# Editing a minibinder against a DUF4065 domain-containing protein

The target is a DUF4065 domain-containing protein from Methanosarcinaceae archaeon Am2, possibly just one domain of it.

Target sequence: MISEYDLVLSLLYADEKPIVGMNRLIREIFIVYESFKNDSNLLVQDINFQFHKSGPKCDDLADTLVCMYFSRDIDRQLFEKSNAEEYKLSNSGKNHISQEFELFPINVKNKLLETRKKFDQLKEDEFLNYLSKNHGEYFKSSKNDKKRNFSLDKNILNKKSKNKCKSKNSVAKPLLR

Starting minibinder, 63 residues: MSELSEEEEEELFERFYELAKKYSVEELVEMMNKHVEPKGYSRKQRLRAFKVMLKALKALAEE

Modelled complex:
Amino acid sequence: MISEYDLVLSLLYADEKPIVGMNRLIREIFIVYESFKNDSNLLVQDINFQFHKSGPKCDDLADTLVCMYFSRDIDRQLFEKSNAEEYKLSNSGKNHISQEFELFPINVKNKLLETRKKFDQLKEDEFLNYLSKNHGEYFKSSKNDKKRNFSLDKNILNKKSKNKCKSKNSVAKPLLR
Amino acid sequence: MSELSEEEEEELFERFYELAKKYSVEELVEMMNKHVEPKGYSRKQRLRAFKVMLKALKALAEE
Repeated sequence: MISEYDLVLSLLYADEKPIVGMNRLIREIFIVYESFKNDSNLLVQDINFQFHKSGPKCDDLADTLVCMYFSRDIDRQLFEKSNAEEYKLSNSGKNHISQEFELFPINVKNKLLETRKKFDQLKEDEFLNYLSKNHGEYFKSSKNDKKRNFSLDKNILNKKSKNKCKSKNSVAKPLLR
Repeated sequence: MSELSEEEEEELFERFYELAKKYSVEELVEMMNKHVEPKGYSRKQRLRAFKVMLKALKALAEE
């Protein structure tokens, strides 16, 4: 069984070069997911991609990416002048997935690498044209036209906070299972 | 599947919400990673806890 977490790690593991932009990363995950979602031998976890006028959308996956950065499974680097964000595996993320990746069937490994090679450098309009041509059903605007606020994600990922004041009250003791 | 009940998740959310008023995102992330690593939590448990933290951060940012 391949979780969305494992799919993200595997896509980034397939090529050590970074992926530029969270939206591109989500779209590349979509391409691979759609290729294997019905494969009874792989048992891919459902990823709830939704319809949107700009193509397939998944806010839960975007949240997962932010959390994978928090847990240090993926690295993110912001280039302020270009406003580009680069995503790649951390050393920890590589250690988590390397054995599982090597056990994938060759067709799965090939699809992951082919997706990286085809889409890592593809221009935005060309990627959208590919998606609309091959997955046009996802471009319906039948839903509310709310877009994910990537500015909020960016502010959170850049560790900016508003209206915070520091307190010396206590060390955080989060309750984890 | 999550190992937290709805009640446990709500308590965790409220704790992160109050902590986010006092600490930066970087400080919270560091606290969480230091707490989780020595306890041997699974990747699924870590991801779930960070998702609750992210939900709290977004709620505070919308205030």

The site centers on a target helix carrying D63, T64, V66, C67, F70 and S71, with Y5, H96 and I156 nearby. The binder meets it mainly through helices 2 and 3. All structures and outcomes here are computed, and none is measured. Each candidate is compared with the baseline, the best design so far, and changes to it are carried forward only if it ranks higher.

## K21->R

With K21->R in helix 1, predicted binding is essentially unchanged. The lysine only grazes target K164 and C165, and the arginine finds no lasting partner as the binder shifts. Keeping a positive charge at this peripheral position seems to matter little.

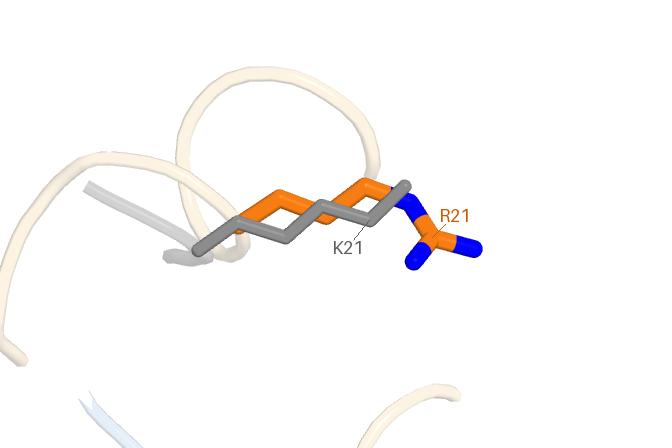
K21->R, with no target residue near enough to draw; close-ups show old side chains in gray, new ones in orange and target residues in blue. These views use one predicted model apiece and draw its polar contacts as dashes; the text goes by what most predictions agree on, which may be fewer bonds.

## R15->W, A20->Q and L54->H

Computed binding drops sharply with R15->W, A20->Q and L54->H. Neither new helix 1 residue holds a target contact. In helix 3, L54 lies against target D63, V66, C67, F70 and I156; histidine loses I156, and the pose moves. A polar ring in this largely hydrophobic patch is the likeliest cause, though the edits are not separated.

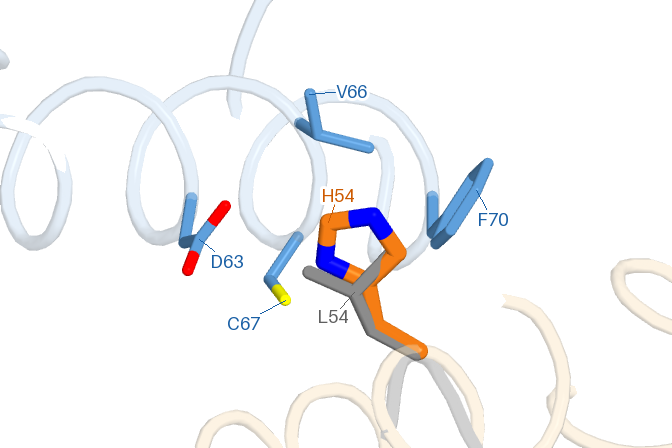
L54->H beside target D63, V66, C67 and F70, with the old binder overlaid on the new pose.

## S24->D

S24->D, in the loop before helix 2, ranks about level with the baseline. Serine brushes target S161, whereas aspartate hydrogen-bonds to it, including its backbone, and rests against K160. Contacts lost elsewhere, such as binder E26 with target K159, may offset the gain.

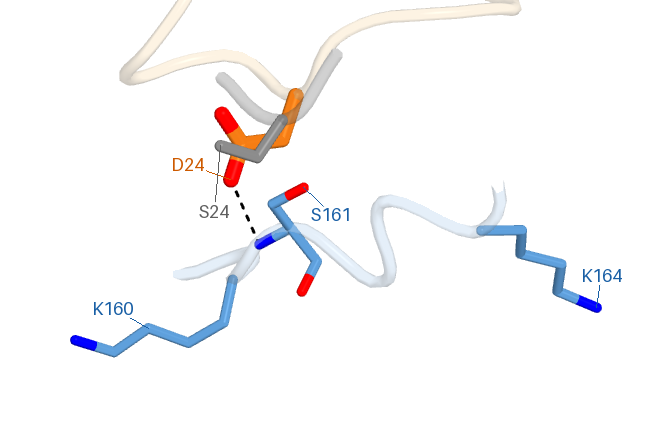
S24->D with target K160, S161 and K164.

## R15->H

R15->H makes no appreciable difference to computed binding. Both side chains only skim target K173 and P174 from helix 1, so arginine's length and charge appear dispensable.

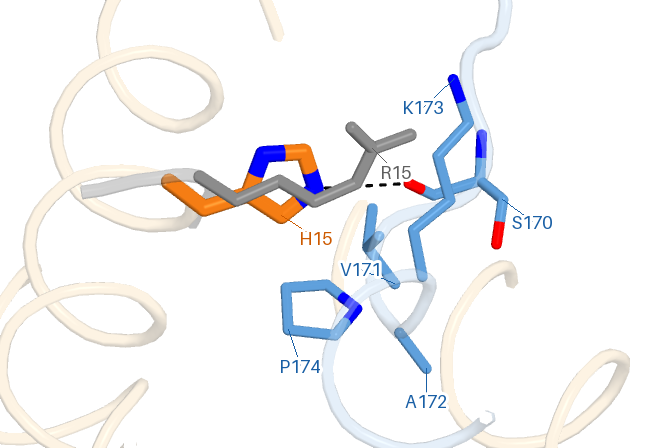
R15->H alongside target S170 through P174.

## K21->R, V36->Y and F50->L

Predicted binding is reduced by K21->R, V36->Y and F50->L together. Position 21 stays marginal, while the larger Y36 in helix 2 makes fuller contact with target L176. In helix 3, L50 keeps the phenylalanine's partners, target C67, F70 and S71, but offers them less surface. The pose shifts, and this candidate alone cannot assign the loss.

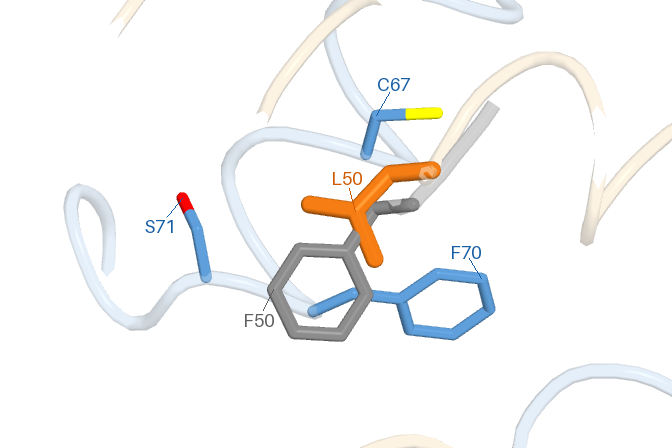
F50->L facing target C67, F70 and S71.

## F50->L

F50->L by itself also ranks lower, so it could account for the previous result. Target C67, F70 and S71 remain in contact, and a new salt bridge from binder K51 to target D60 does not compensate. A broad aromatic ring probably fits beside target F70 better than leucine does.

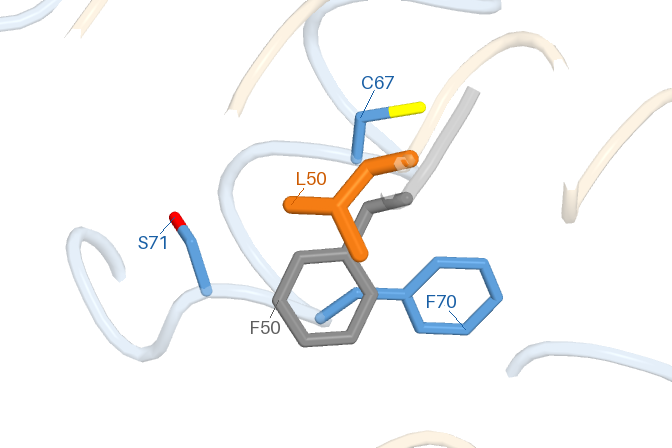
The single edit F50->L with target C67, F70 and S71.

## L12->Q

Computed binding holds steady with L12->Q in helix 1. Leucine lightly touches target L175 and L176, and glutamine only L175. So little is buried against the target that a polar replacement seems to cost nothing.

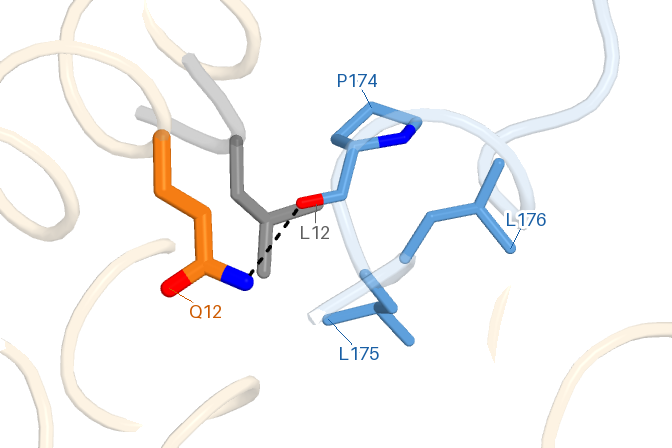
L12->Q near target P174, L175 and L176.

## R43->F

R43->F, early in helix 3, is expected to hurt binding. Arginine lies against target Y5 and H96 and forms a salt bridge with D6. Phenylalanine keeps Y5 and reaches M68 and D73, but gives up H96 and the bridge as the pose shifts. In this background, the new packing apparently fails to repay those losses.

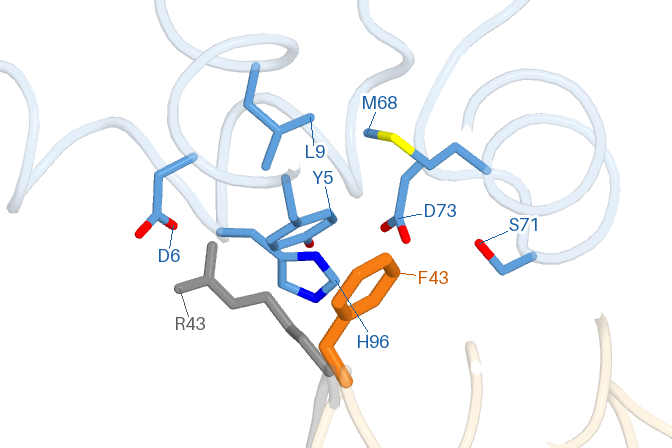
R43->F among target Y5, D6, L9, M68, S71, D73 and H96.

## L47->F

L47->F in helix 3 leaves the ranking about where it was. The ring retains leucine's contacts with target T64 and C67 and adds Y5 and M68. Meanwhile, binder R43 and K51 lose their salt bridges to target D6 and E4, which may cancel the benefit of extra bulk.

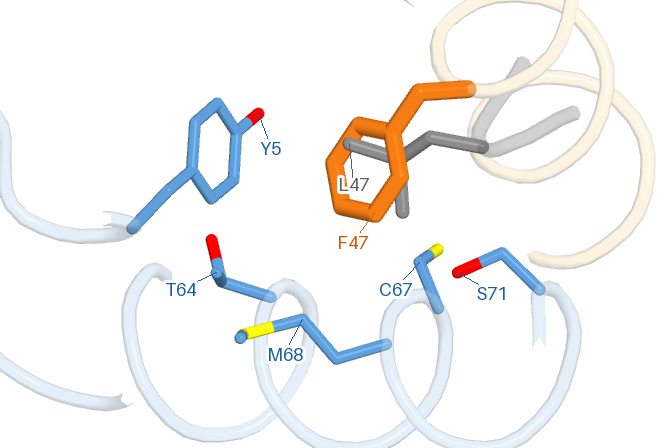
L47->F with target Y5, T64, C67, M68 and S71.

## R15->H, E27->D and R48->Q

Combining R15->H, E27->D and R48->Q leaves predicted binding much the same. H15 now leans on target K173, D27 in helix 2 just reaches target C165, and position 48 in helix 3 has no stable partner before or after. All three lie outside the central patch, which may explain the tolerance.

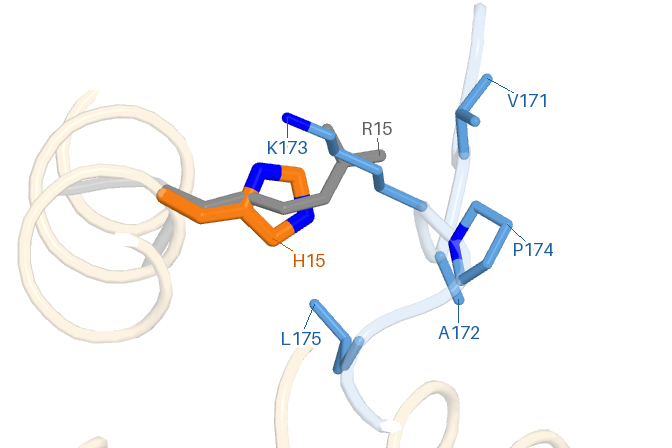
R15->H beside target V171 through L175.

## A20->V

A20->V neither raises nor lowers computed binding noticeably. This helix 1 position makes no persistent target contact with either residue, leaving valine's added hydrophobic surface no partner on the target.

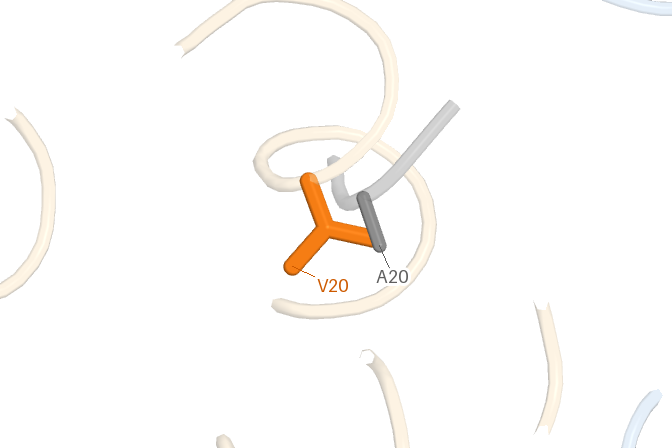
A20->V, with no target residue close enough to show.

## N33->H

Computed binding goes up with N33->H in helix 2. Histidine preserves asparagine's hydrogen bond to the target F70 backbone and its contact with R72, and adds S71. As the pose adjusts, binder E30 forms a salt bridge with target R72, and binder L47 reaches target M68. The ring may help by combining a hydrogen-bond donor with more packing surface. This candidate becomes the baseline.

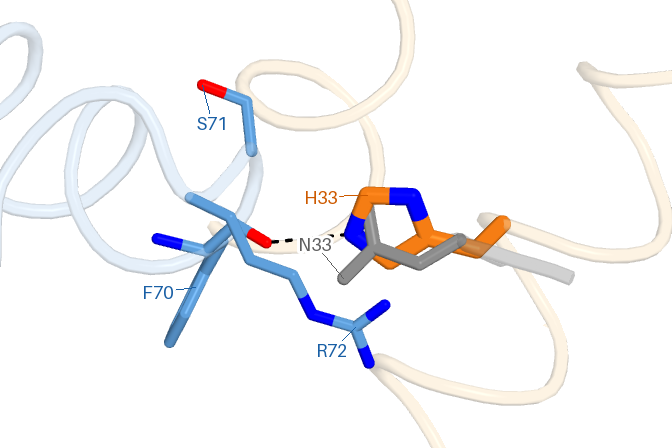
N33->H with target F70, S71 and R72, the old binder superimposed on the new pose.

## F50->L, K51->H and L54->I

The helix 3 edits F50->L, K51->H and L54->I rank far lower. L50 again has less surface for the same partners. H51 keeps target C67 but loses lysine's hydrogen bond to T64, and I54, branched closer to the backbone, no longer meets target D63. The pose moves too. F50->L was unfavorable alone, but each edit's share here is unresolved.

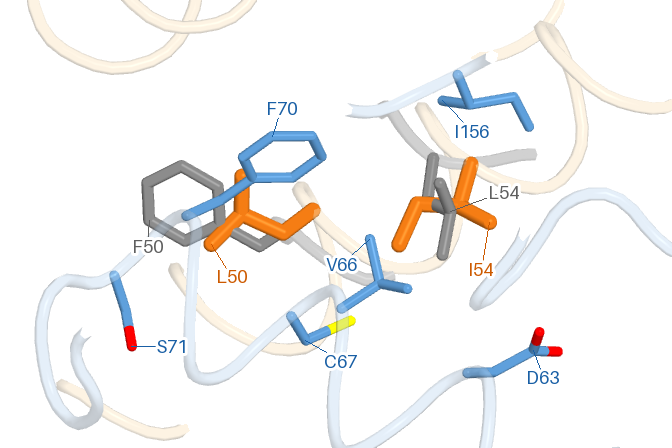
L54->I and F50->L against target D63, V66, C67, F70, S71 and I156.

## H33->D

Predicted binding falls with H33->D. Aspartate loses all of histidine's contacts with target F70, S71 and R72, and the shifted binder also loses its E30 salt bridge to target R72. A charged carboxylate cannot donate a hydrogen bond to a backbone carbonyl, which plausibly explains the decline.

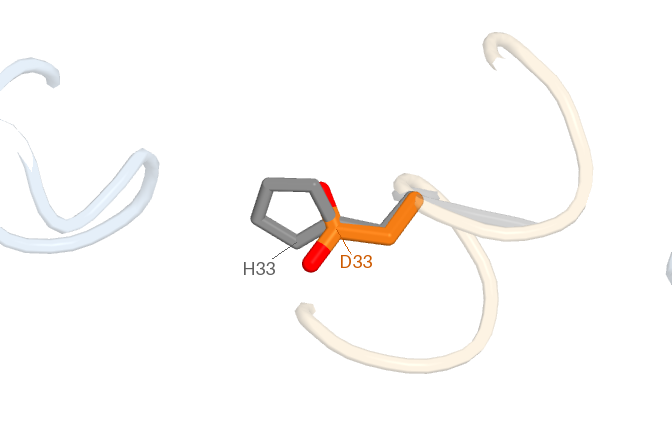
H33->D with the old binder overlaid on the new pose and no target residue within drawing range.

## H33->N, P38->I and R48->K

H33->N, P38->I and R48->K together rank roughly even with the baseline, which keeps H33. Asparagine holds the hydrogen bond to target F70 but loses S71 and R72. Neither position 38 in helix 2 nor position 48 engages the target. The contacts do not explain why undoing N33->H costs so little here.

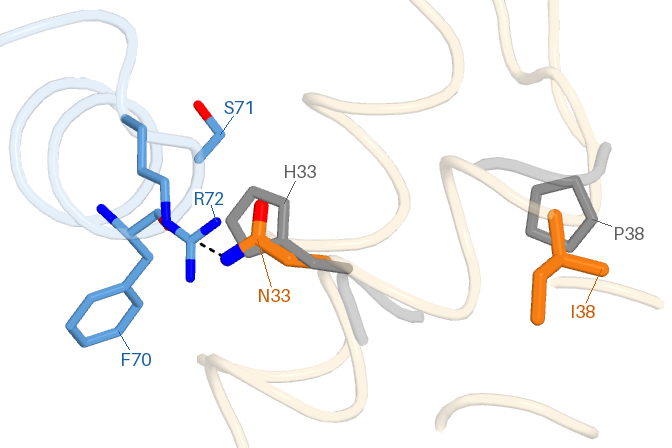
H33->N and P38->I with target F70, S71 and R72, the old binder laid over the new pose.

## R43->F, L47->M and L60->V

Predicted binding is improved by R43->F, L47->M and L60->V, all in helix 3, and they are carried forward. F43 keeps target Y5 and H96 and adds D73. Flexible M47 retains target M68 and trades C67 for Y5 and S71, while position 60 stays out of contact. Binder K51 and K58 gain hydrogen bonds to target Y5 and N149.

R43->F ranked lower alone, but this baseline's arginine already lacks the bridge to target D6, so there may be less to lose. M47 may also complement the ring around target Y5. No single edit can be credited.

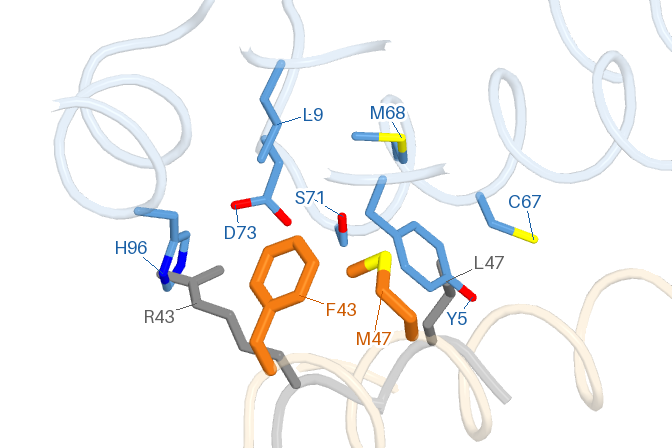
R43->F and L47->M among target Y5, L9, C67, M68, S71, D73 and H96.

## The resulting design

The best design carries N33->H, R43->F, L47->M and L60->V. It ranks far above the start, with a confidently predicted interface.

Final sequence: MSELSEEEEEELFERFYELAKKYSVEELVEMMHKHVEPKGYSFKQRMRAFKVMLKALKAVAEE

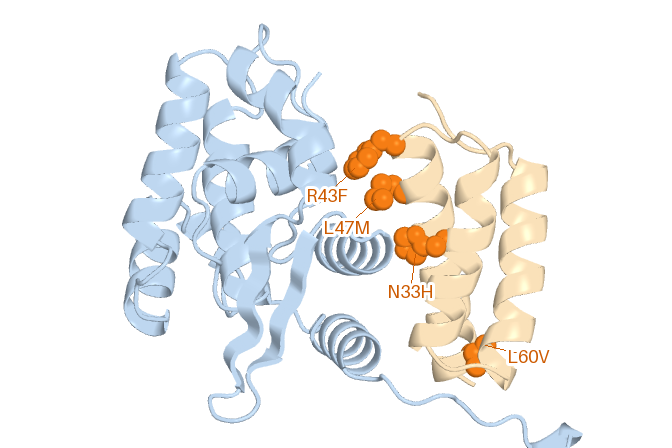
The final complex, with the target pale blue, the binder pale orange and side chains changed from the start as orange spheres.

## What the target wants

The predictions favor hydrophobic cover over target V66, C67, F70 and I156. Binder F50 and L54 are central, supported by V25, V29, M53 and L57. Position 50 prefers its aromatic ring to leucine, and both candidates replacing L54 rank far lower, though each includes other edits.

At binder position 33, the models favor a hydrogen-bond donor to the target F70 backbone, preferably histidine, and disfavor aspartate. Near target Y5, F43 and M47 fare well together in a design with H33 and V60, while R43->F alone is expected to hurt.

Charged binder residues border the patch: E30 pairs with target R72, R46 with D73, K51 with E4, and K58 with D63 and D153. Of these, only K51 is edited, and never alone, so their value is inferred from contacts. Edits to helix 1, or extra contacts with the target's C-terminal tail, bring no clear predicted gain.